The target is an HNH nuclease domain-containing protein, or possibly one domain of it: MAKSRRAKACDISQAVKAKVWERDQHRCIFCGSAVNVMPNAHVVPASDGGMGIEENIITACTRLAENDCHFRFDNGTKEERAAMYAQARAHLKQFYPNLENIEVRYKKYRF

The starting binder is a nanobody: QVQLVESGGGLVQAGGSLRLSCAASGFTEIVWRMEWYRQAPGKEREGVAAIWIFGHGTRYADSVKGRFTISRDNAKNTVYLQMNSLKPEDTAVYYCNVKVVTSEETLESYWGQGTQVTVSA

In silico complex, binder last:
């Protein structure tokens, strides 16, 4: 059973996970936790077509961690999500200075 | 408007301890991290320790792990660096750094003026 092109584009390869893990120094970018963290949080959600590319993926602590930043980033209040989005973008711009010009959403037809 | 004032430096014998302080003022919005850096004469400035503001995450350079502890006191708006088991190679000017998230979704750093730490053999 094959995944759609969109689903494949939004999946995070092991290569991307490894790059993100080292880029983020093995820590949640939001709270600095080194415990119960994973390099698998989409900044633009996969449900909105956010691709599994390093420019759209960050390391965040999981539901087993005290702060559960990945859950809060996806499901927090409007104000909390906006603040965390700004933090994620600022973090990524350190590594990708042209981030505003990088298309991170899946597009079926390239323009 | 933003001000960072380091204190607590000085001369100490090898094996001794010092506690650095960084008092921060003038910050209005998203402060992400507070960090300590150091620069010895003729060397590049290097990161020493970091603390994330909205959690308890800390990070240390390998050369100071187990000897230095970063902490903060939100009531005084101050971050500390407890330096134990000091070595002559820890001699440097120590700088406080605060990283903030701007309204343009970028990181900016604010630096203190530095405090001298000298560790005699």
């Amino acid at each position: 059973m094959a995944k759609s092109r969109r689903a494949k584009a939004c999946d995070i390869s092991q290569a991307v996970k490894a790059k993100v893990w080292e880029r983020d120094q093995h820590r949640c970018i939001f709270c600095g936790s080194a415990v119960n963290v994973m390099p698998n949080a989409h900044v633009v959600p996969a449900s909105d077509g956010g691709m599994g590319i390093e420019e759209n993926i960050i390391t965040a602590c999981t539901r087993l961690a005290e702060n559960d930043c990945h859950f809060r980033f996806d499901n927090g209040t409007k104000e909390e999500r906006a603040a965390m989005y700004a933090q994620a973008r600022a973090h990524l711009k350190q590594f990708y200075p042209n981030l505003e010009n990088i298309e991170v959403r899946y597009k079926k037809y390239r323009f | 408007q933003v001000q960072l004032v380091e204190s607590g430096g000085g001369l100490v014998q090898a094996g001794g301890s010092l506690r650095l302080s960084c008092a921060a003022s003038g910050f209005t919005e998203i402060v992400w991290r507070m960090e300590w850096y150091r620069q010895a004469p003729g060397k590049e400035r290097e990161g020493v320790a970091a603390i994330w503001i909205f959690g308890h995450g800390t990070r240390y350079a390998d050369s100071v792990k187990g000897r230095f502890t970063i902490s903060r006191d939100n009531a005084k708006n101050t971050v500390y660096l407890q330096m134990n088991s000091l070595k002559p190679e820890d001699t440097a000017v120590y700088y406080c750094n605060v990283k903030v998230v701007t309204s343009e979704e970028t990181l900016e750093s604010y630096w203190g003026q530095g405090t001298q730490v000298t560790v005699s053999a």

The site spans a target loop from Gln25 to Ser33 and a helical stretch from Ala83 to Gln94. The nanobody's CDR2 lies along the loop, CDR3 follows the helix, and CDR1 reaches both. Numbering is sequential along each chain, with no antibody scheme. The structures and binding effects described here may be plausible, but all are computed and none is measured.

The first round swaps F54D in CDR2 and V100A in CDR3, and predicted affinity increases. Phe54 only grazed the target, whereas Asp54 hydrogen-bonds to target Asn67 and forms a salt bridge with Arg72. Binder position 100 makes no lasting contact either way, so the new polar bonds are the likelier cause. Both swaps enter the working design.

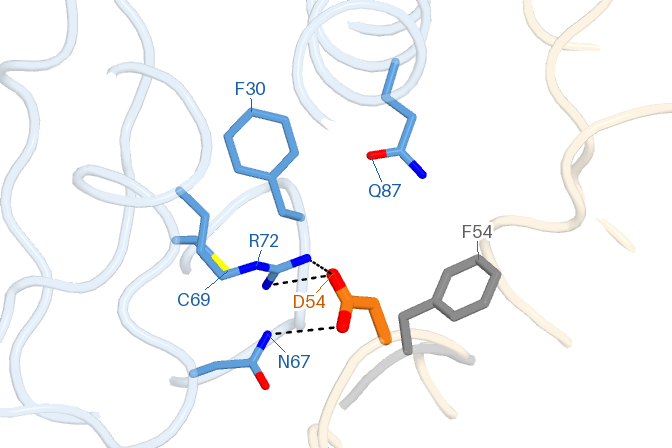
F54D near target Asn67 and Arg72, with the old side chain gray, the new one orange and target residues blue. Each close-up shows one of several predicted models, with close polar atoms joined by dashes; the text follows the consensus of the predictions, so the two can differ.

Next come I30Y in CDR1 and E104Y in CDR3, which are predicted to impair binding. Tyr30 trades isoleucine's contact with target Ala83 for one with Gln87, while position 104 keeps its backbone hydrogen bond to target Lys93. The ring at 30 may fit the helix less well.

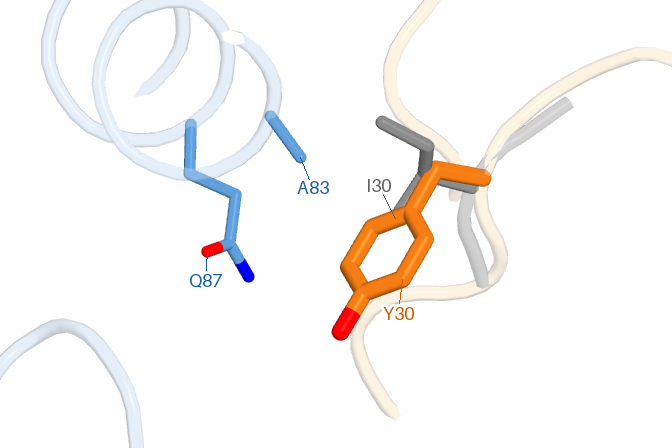
I30Y beside target Ala83 and Gln87.

With W52N and D54F, both in CDR2, the nanobody is far less likely to bind, by the model, and has no reliable pose. The swaps remove the tryptophan that covered target Arg27, Cys31 and Gly32, along with the aspartate's polar bonds.

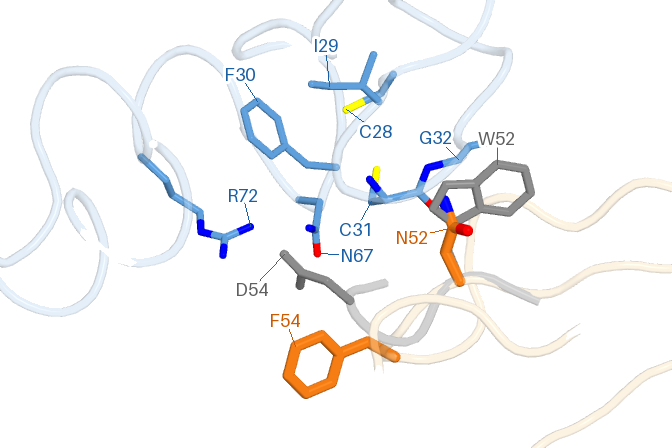
W52N and D54F, laid onto the earlier pose, near target Cys31, Gly32, Asn67 and Arg72.

W52H with G55M comes out far behind in the prediction, again without a dependable pose. Histidine offers the target loop less surface than tryptophan, and methionine may crowd the spot where Gly55 skimmed target Cys31 and Asn67.

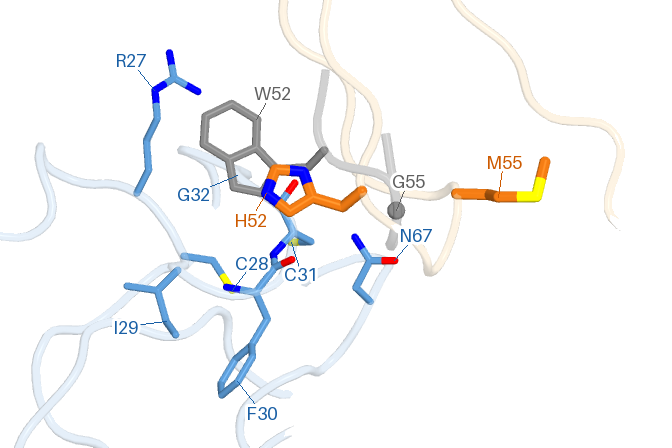
W52H and G55M near target Cys31, Gly32 and Asn67.

Predicted affinity decreases sharply with I30F and G55N. Phe30 moves from target Ala83 to Gln87, as tyrosine did. Asn55 settles against target Cys31 and Asn67, but the binder's Asp54 loses its hydrogen bond to Asn67, suggesting that a side chain at 55 disturbs its neighbor.

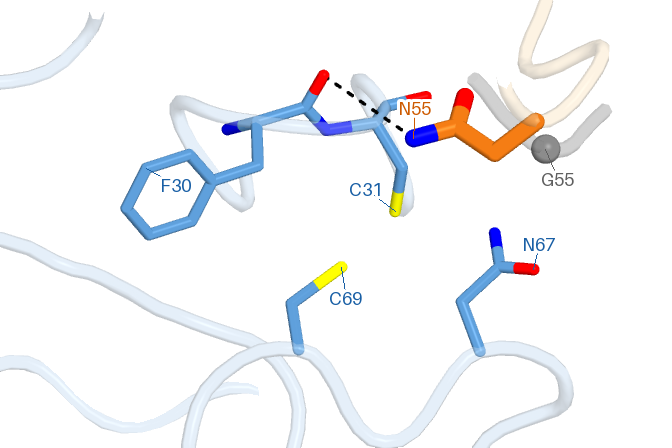
G55N beside target Cys31 and Asn67.

The CDR3 swaps E105I and L107F are predicted to impair binding severely, leaving the pose uncertain. Glu105 lay along the target helix and paired with Arg89, a salt bridge isoleucine cannot make. Leu107, which rested on target Gln94, also gives way to a bulkier ring.

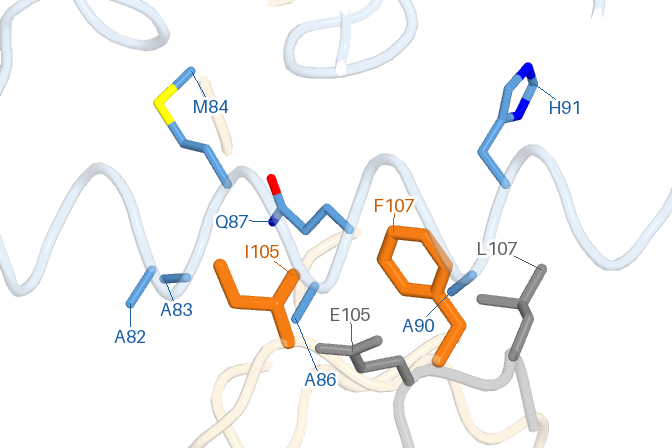
E105I and L107F, laid onto the earlier pose, near target Ala86, Gln87 and Ala90.

D54M with T106Y comes out ahead in the prediction. Met54 gives up aspartate's polar bonds to nestle against target Phe30, Cys69 and Met84, a nonpolar patch suited to a long, flexible chain. In CDR3, Tyr106 leans on target Lys93, which threonine hardly reached, and the binder's Glu105 gains a salt bridge to that lysine. Either swap could be responsible, and both carry forward.

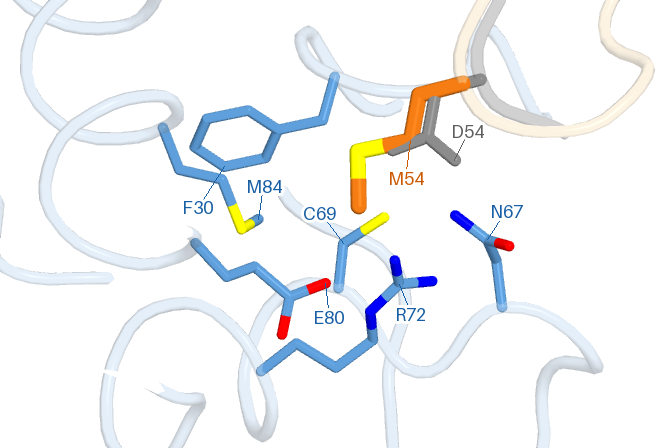
D54M among target Phe30, Cys69 and Met84.

When G55N is paired with Y106W, predicted affinity decreases. Asn55 again presses on target Cys31 and Asn67, while Trp106 keeps target Lys93 and adds Pro97. These extra contacts do not explain the setback, though the binder loop may need glycine's flexibility.

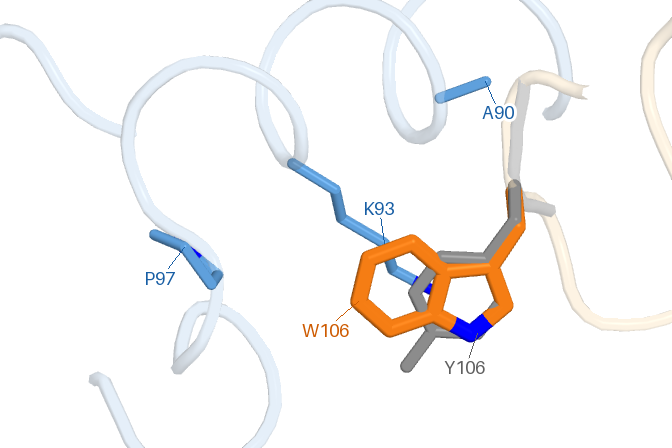
Y106W beside target Lys93 and Pro97.

The next round, M54L with Y106T, is predicted to impair binding. The shorter leucine retains target Phe30 but misses Cys69 and Met84. Thr106 only brushes the helix, and the salt bridge from binder Glu105 to target Lys93 disappears, hinting that tyrosine supports it.

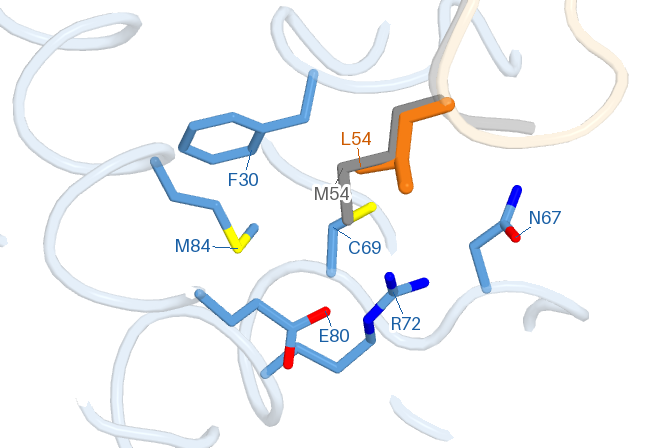
M54L near target Phe30, Cys69 and Met84.

Y106K and L107I leave the nanobody less likely to bind, by the model. Ile107 keeps target Gln94 and adds Ala90, but Lys106 loses the contact with target Lys93. A positive charge is probably a poor substitute for a ring beside that lysine.

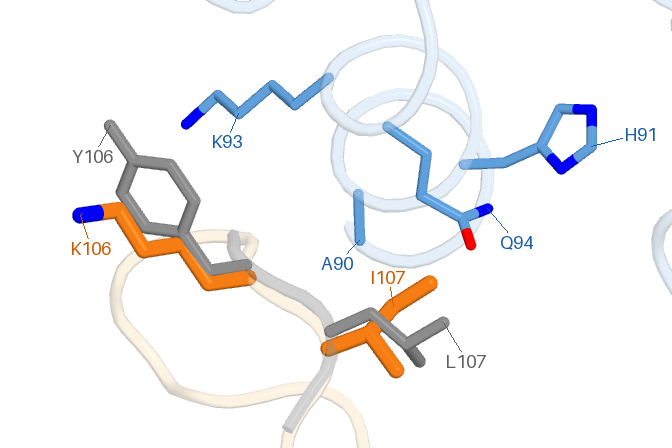
L107I and Y106K near target Ala90, Lys93 and Gln94.

E105L with L107P falls far behind in the prediction, and no trustworthy pose emerges. Leucine cannot replace glutamate's salt bridges to target Arg89 and Lys93, and proline may distort CDR3 where Leu107 met target Gln94.

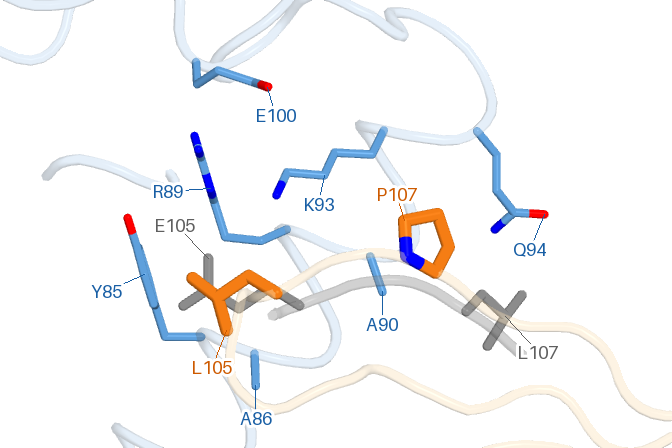
E105L and L107P near target Arg89, Lys93 and Gln94.

Predicted affinity drops steeply with W52M and G55N, and the nanobody shifts. Met52 touches target Phe30 and Cys31 but lacks tryptophan's hydrogen bond to the Ile29 backbone, while Asn55 now meets target Arg72. The binder's Trp32 also loses Ile29, so the grip on the loop seems to loosen as a whole.

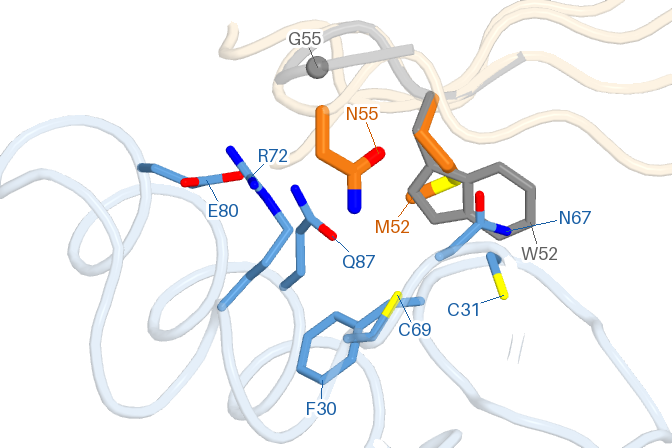
W52M and G55N near target Phe30, Cys31 and Arg72, with the old binder laid onto the new pose.

Combining I30F with V101N makes binding far less likely, by the model, and the pose is unresolved. Ile30 sat on target Ala83 and Gln87, and CDR3's Val101 on Ala86, Gln87 and Ala90. This alanine-rich face may suit neither a bulky ring at 30 nor a polar group at 101.

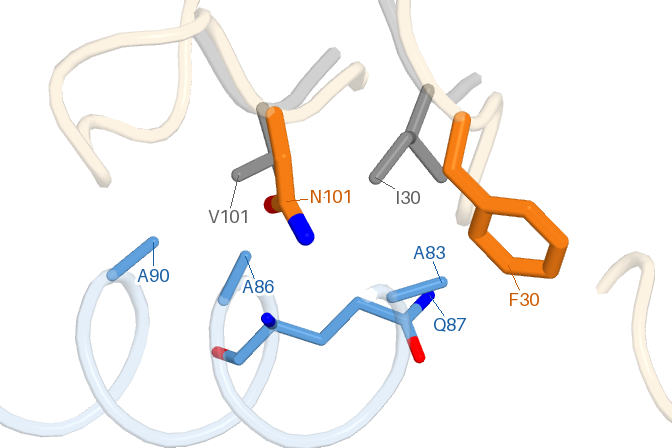
V101N and I30F near target Ala83, Ala86, Gln87 and Ala90.

W52P and L107K are predicted to impair binding badly, with no convincing placement. Proline has neither tryptophan's broad face for target Cys31 and Gly32 nor its hydrogen-bond donor for Ile29. Lysine, meanwhile, puts a charge where leucine met target Gln94.

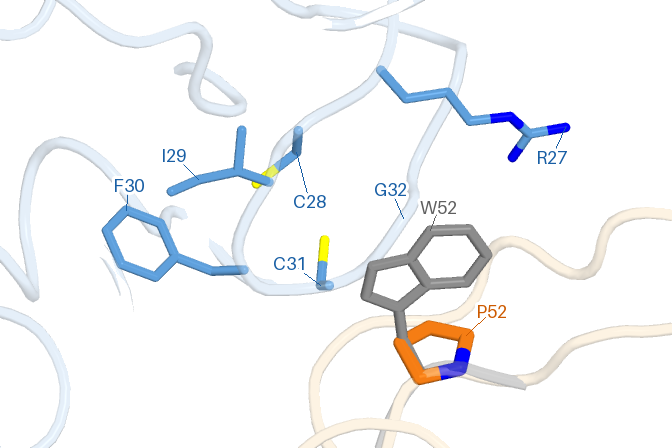
W52P, laid onto the earlier pose, near target Ile29, Cys31 and Gly32.

I30M with M54N leaves predicted affinity about the same. Met30 keeps target Ala83 and Gln87, while Asn54 abandons the nonpolar patch. A new hydrogen bond from binder Trp32 to the backbone of target Phe30 may compensate, but Met54 is evidently not indispensable. The working design stays as it is.

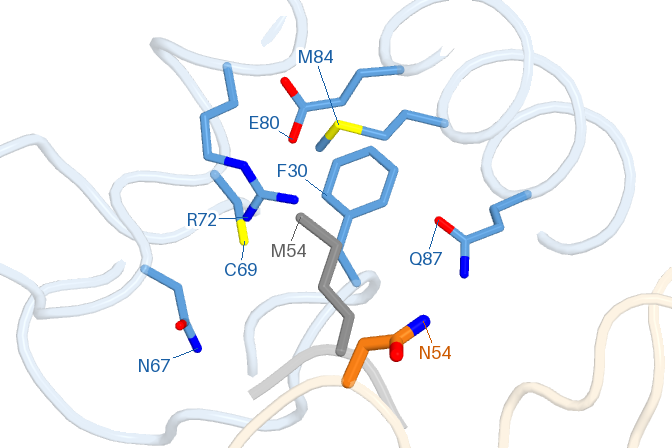
M54N near target Phe30, Asn67, Cys69 and Met84.

I30Q and the CDR3 swap E108V are predicted to improve binding. Gln30 preserves isoleucine's packing on target Ala83 and Gln87, and its amide adds hydrogen bonds to Gln87 and the Ala83 backbone. Position 108 has no persistent target contact before or after, so glutamine is the more apparent explanation. Both swaps join the working design.

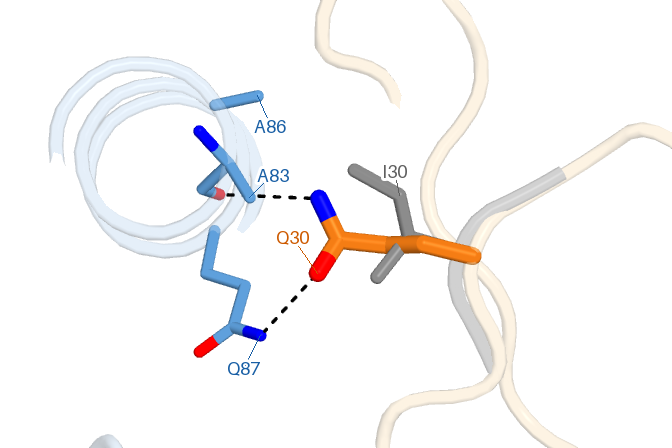
I30Q beside target Ala83 and Gln87.

Q30A with W52V comes out behind in the prediction, in a shifted pose. Ala30 no longer holds the target helix, and Val52 keeps only target Cys31. The binder's Trp32 trades target Ile29 and His91 for Phe30, which apparently does not make up the loss.

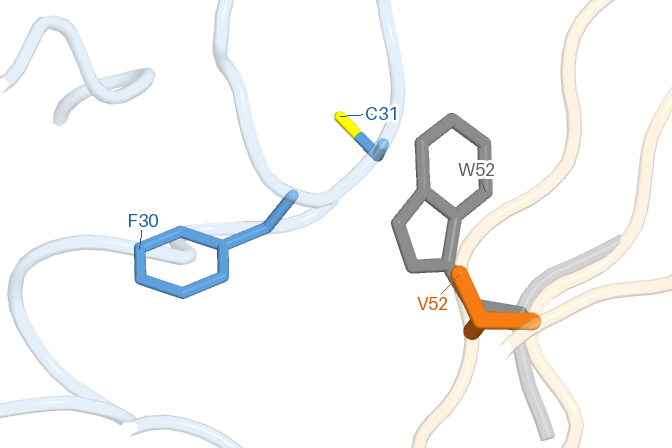
W52V near target Phe30 and Cys31, with the old binder laid onto the new pose.

Predicted affinity decreases with Q30S and E105D, which both shorten a side chain. Ser30 loses glutamine's hold on target Ala83 and Gln87. Asp105 keeps its charge and backbone hydrogen bonding but forms no salt bridge to target Arg89 or Lys93, suggesting that reach matters too.

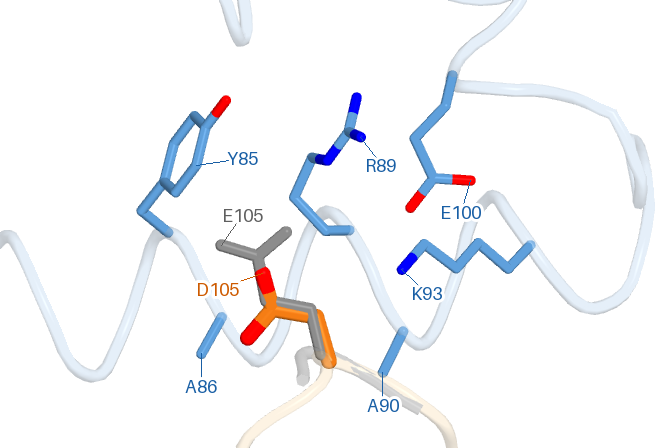
E105D near target Arg89 and Lys93.

Q30I and M54I together are predicted to impair binding greatly. Ile30 still touches target Ala83 but cannot make glutamine's hydrogen bonds. Ile54 meets only target Cys31, losing the nonpolar patch and a backbone hydrogen bond to Asn67. Since asparagine was tolerated at 54, isoleucine's branching near the backbone may be part of the problem.

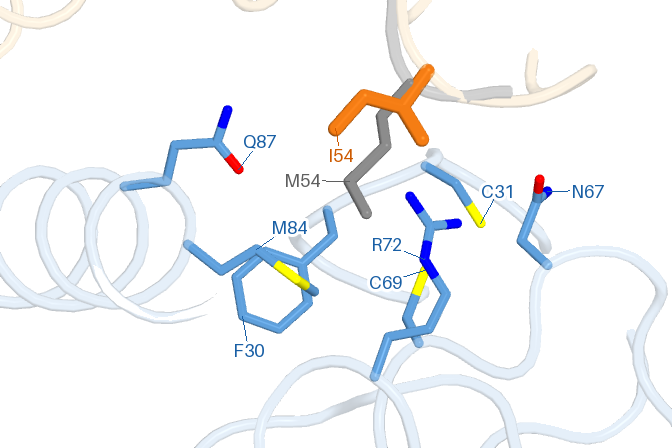
M54I near target Phe30, Cys31, Cys69 and Met84.

The best design overall carries I30Q, F54M, V100A, T106Y and E108V. It comes out far ahead of the start in the prediction, with a confidently modelled interface.

Its sequence is: QVQLVESGGGLVQAGGSLRLSCAASGFTEQVWRMEWYRQAPGKEREGVAAIWIMGHGTRYADSVKGRFTISRDNAKNTVYLQMNSLKPEDTAVYYCNVKAVTSEEYLVSYWGQGTQVTVSA

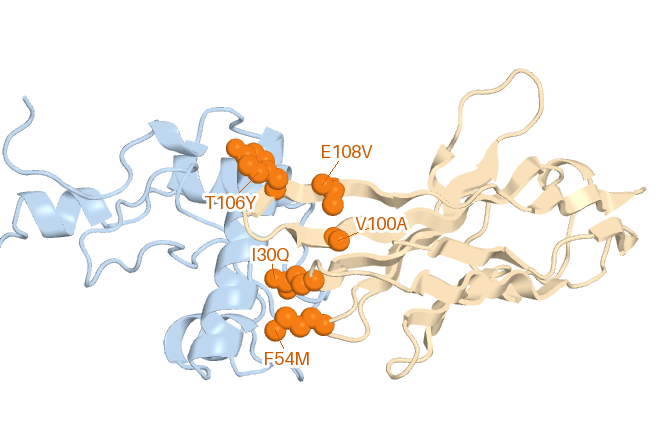
The final complex, with the target pale blue, the binder pale orange and side chains that differ from the start as orange spheres.

Because swaps came in pairs, what this target wants at any one position is an inference. Against its loop, the predictions favor binder Trp32 and Trp52, which combine broad packing with hydrogen bonds to the Ile29 backbone, supported by backbone bonds from binder Gly57 and Thr58. Glycine is preferred at 55. At 54, methionine reaches target Phe30, Cys69 and Met84, though aspartate and asparagine also appear in designs that hold up.

Along the helix, the predictions favor a binder with glutamine at 30 for packing and hydrogen bonding, compact nonpolar valine at 101, and leucine at 107. They also favor glutamate at 105, long enough to reach target Arg89 and Lys93, with tyrosine at 106 resting on that lysine. They disfavor replacing Trp52, adding a side chain at 55, putting leucine or isoleucine at 54, using rings or very short residues at 30, and shortening or neutralizing Glu105.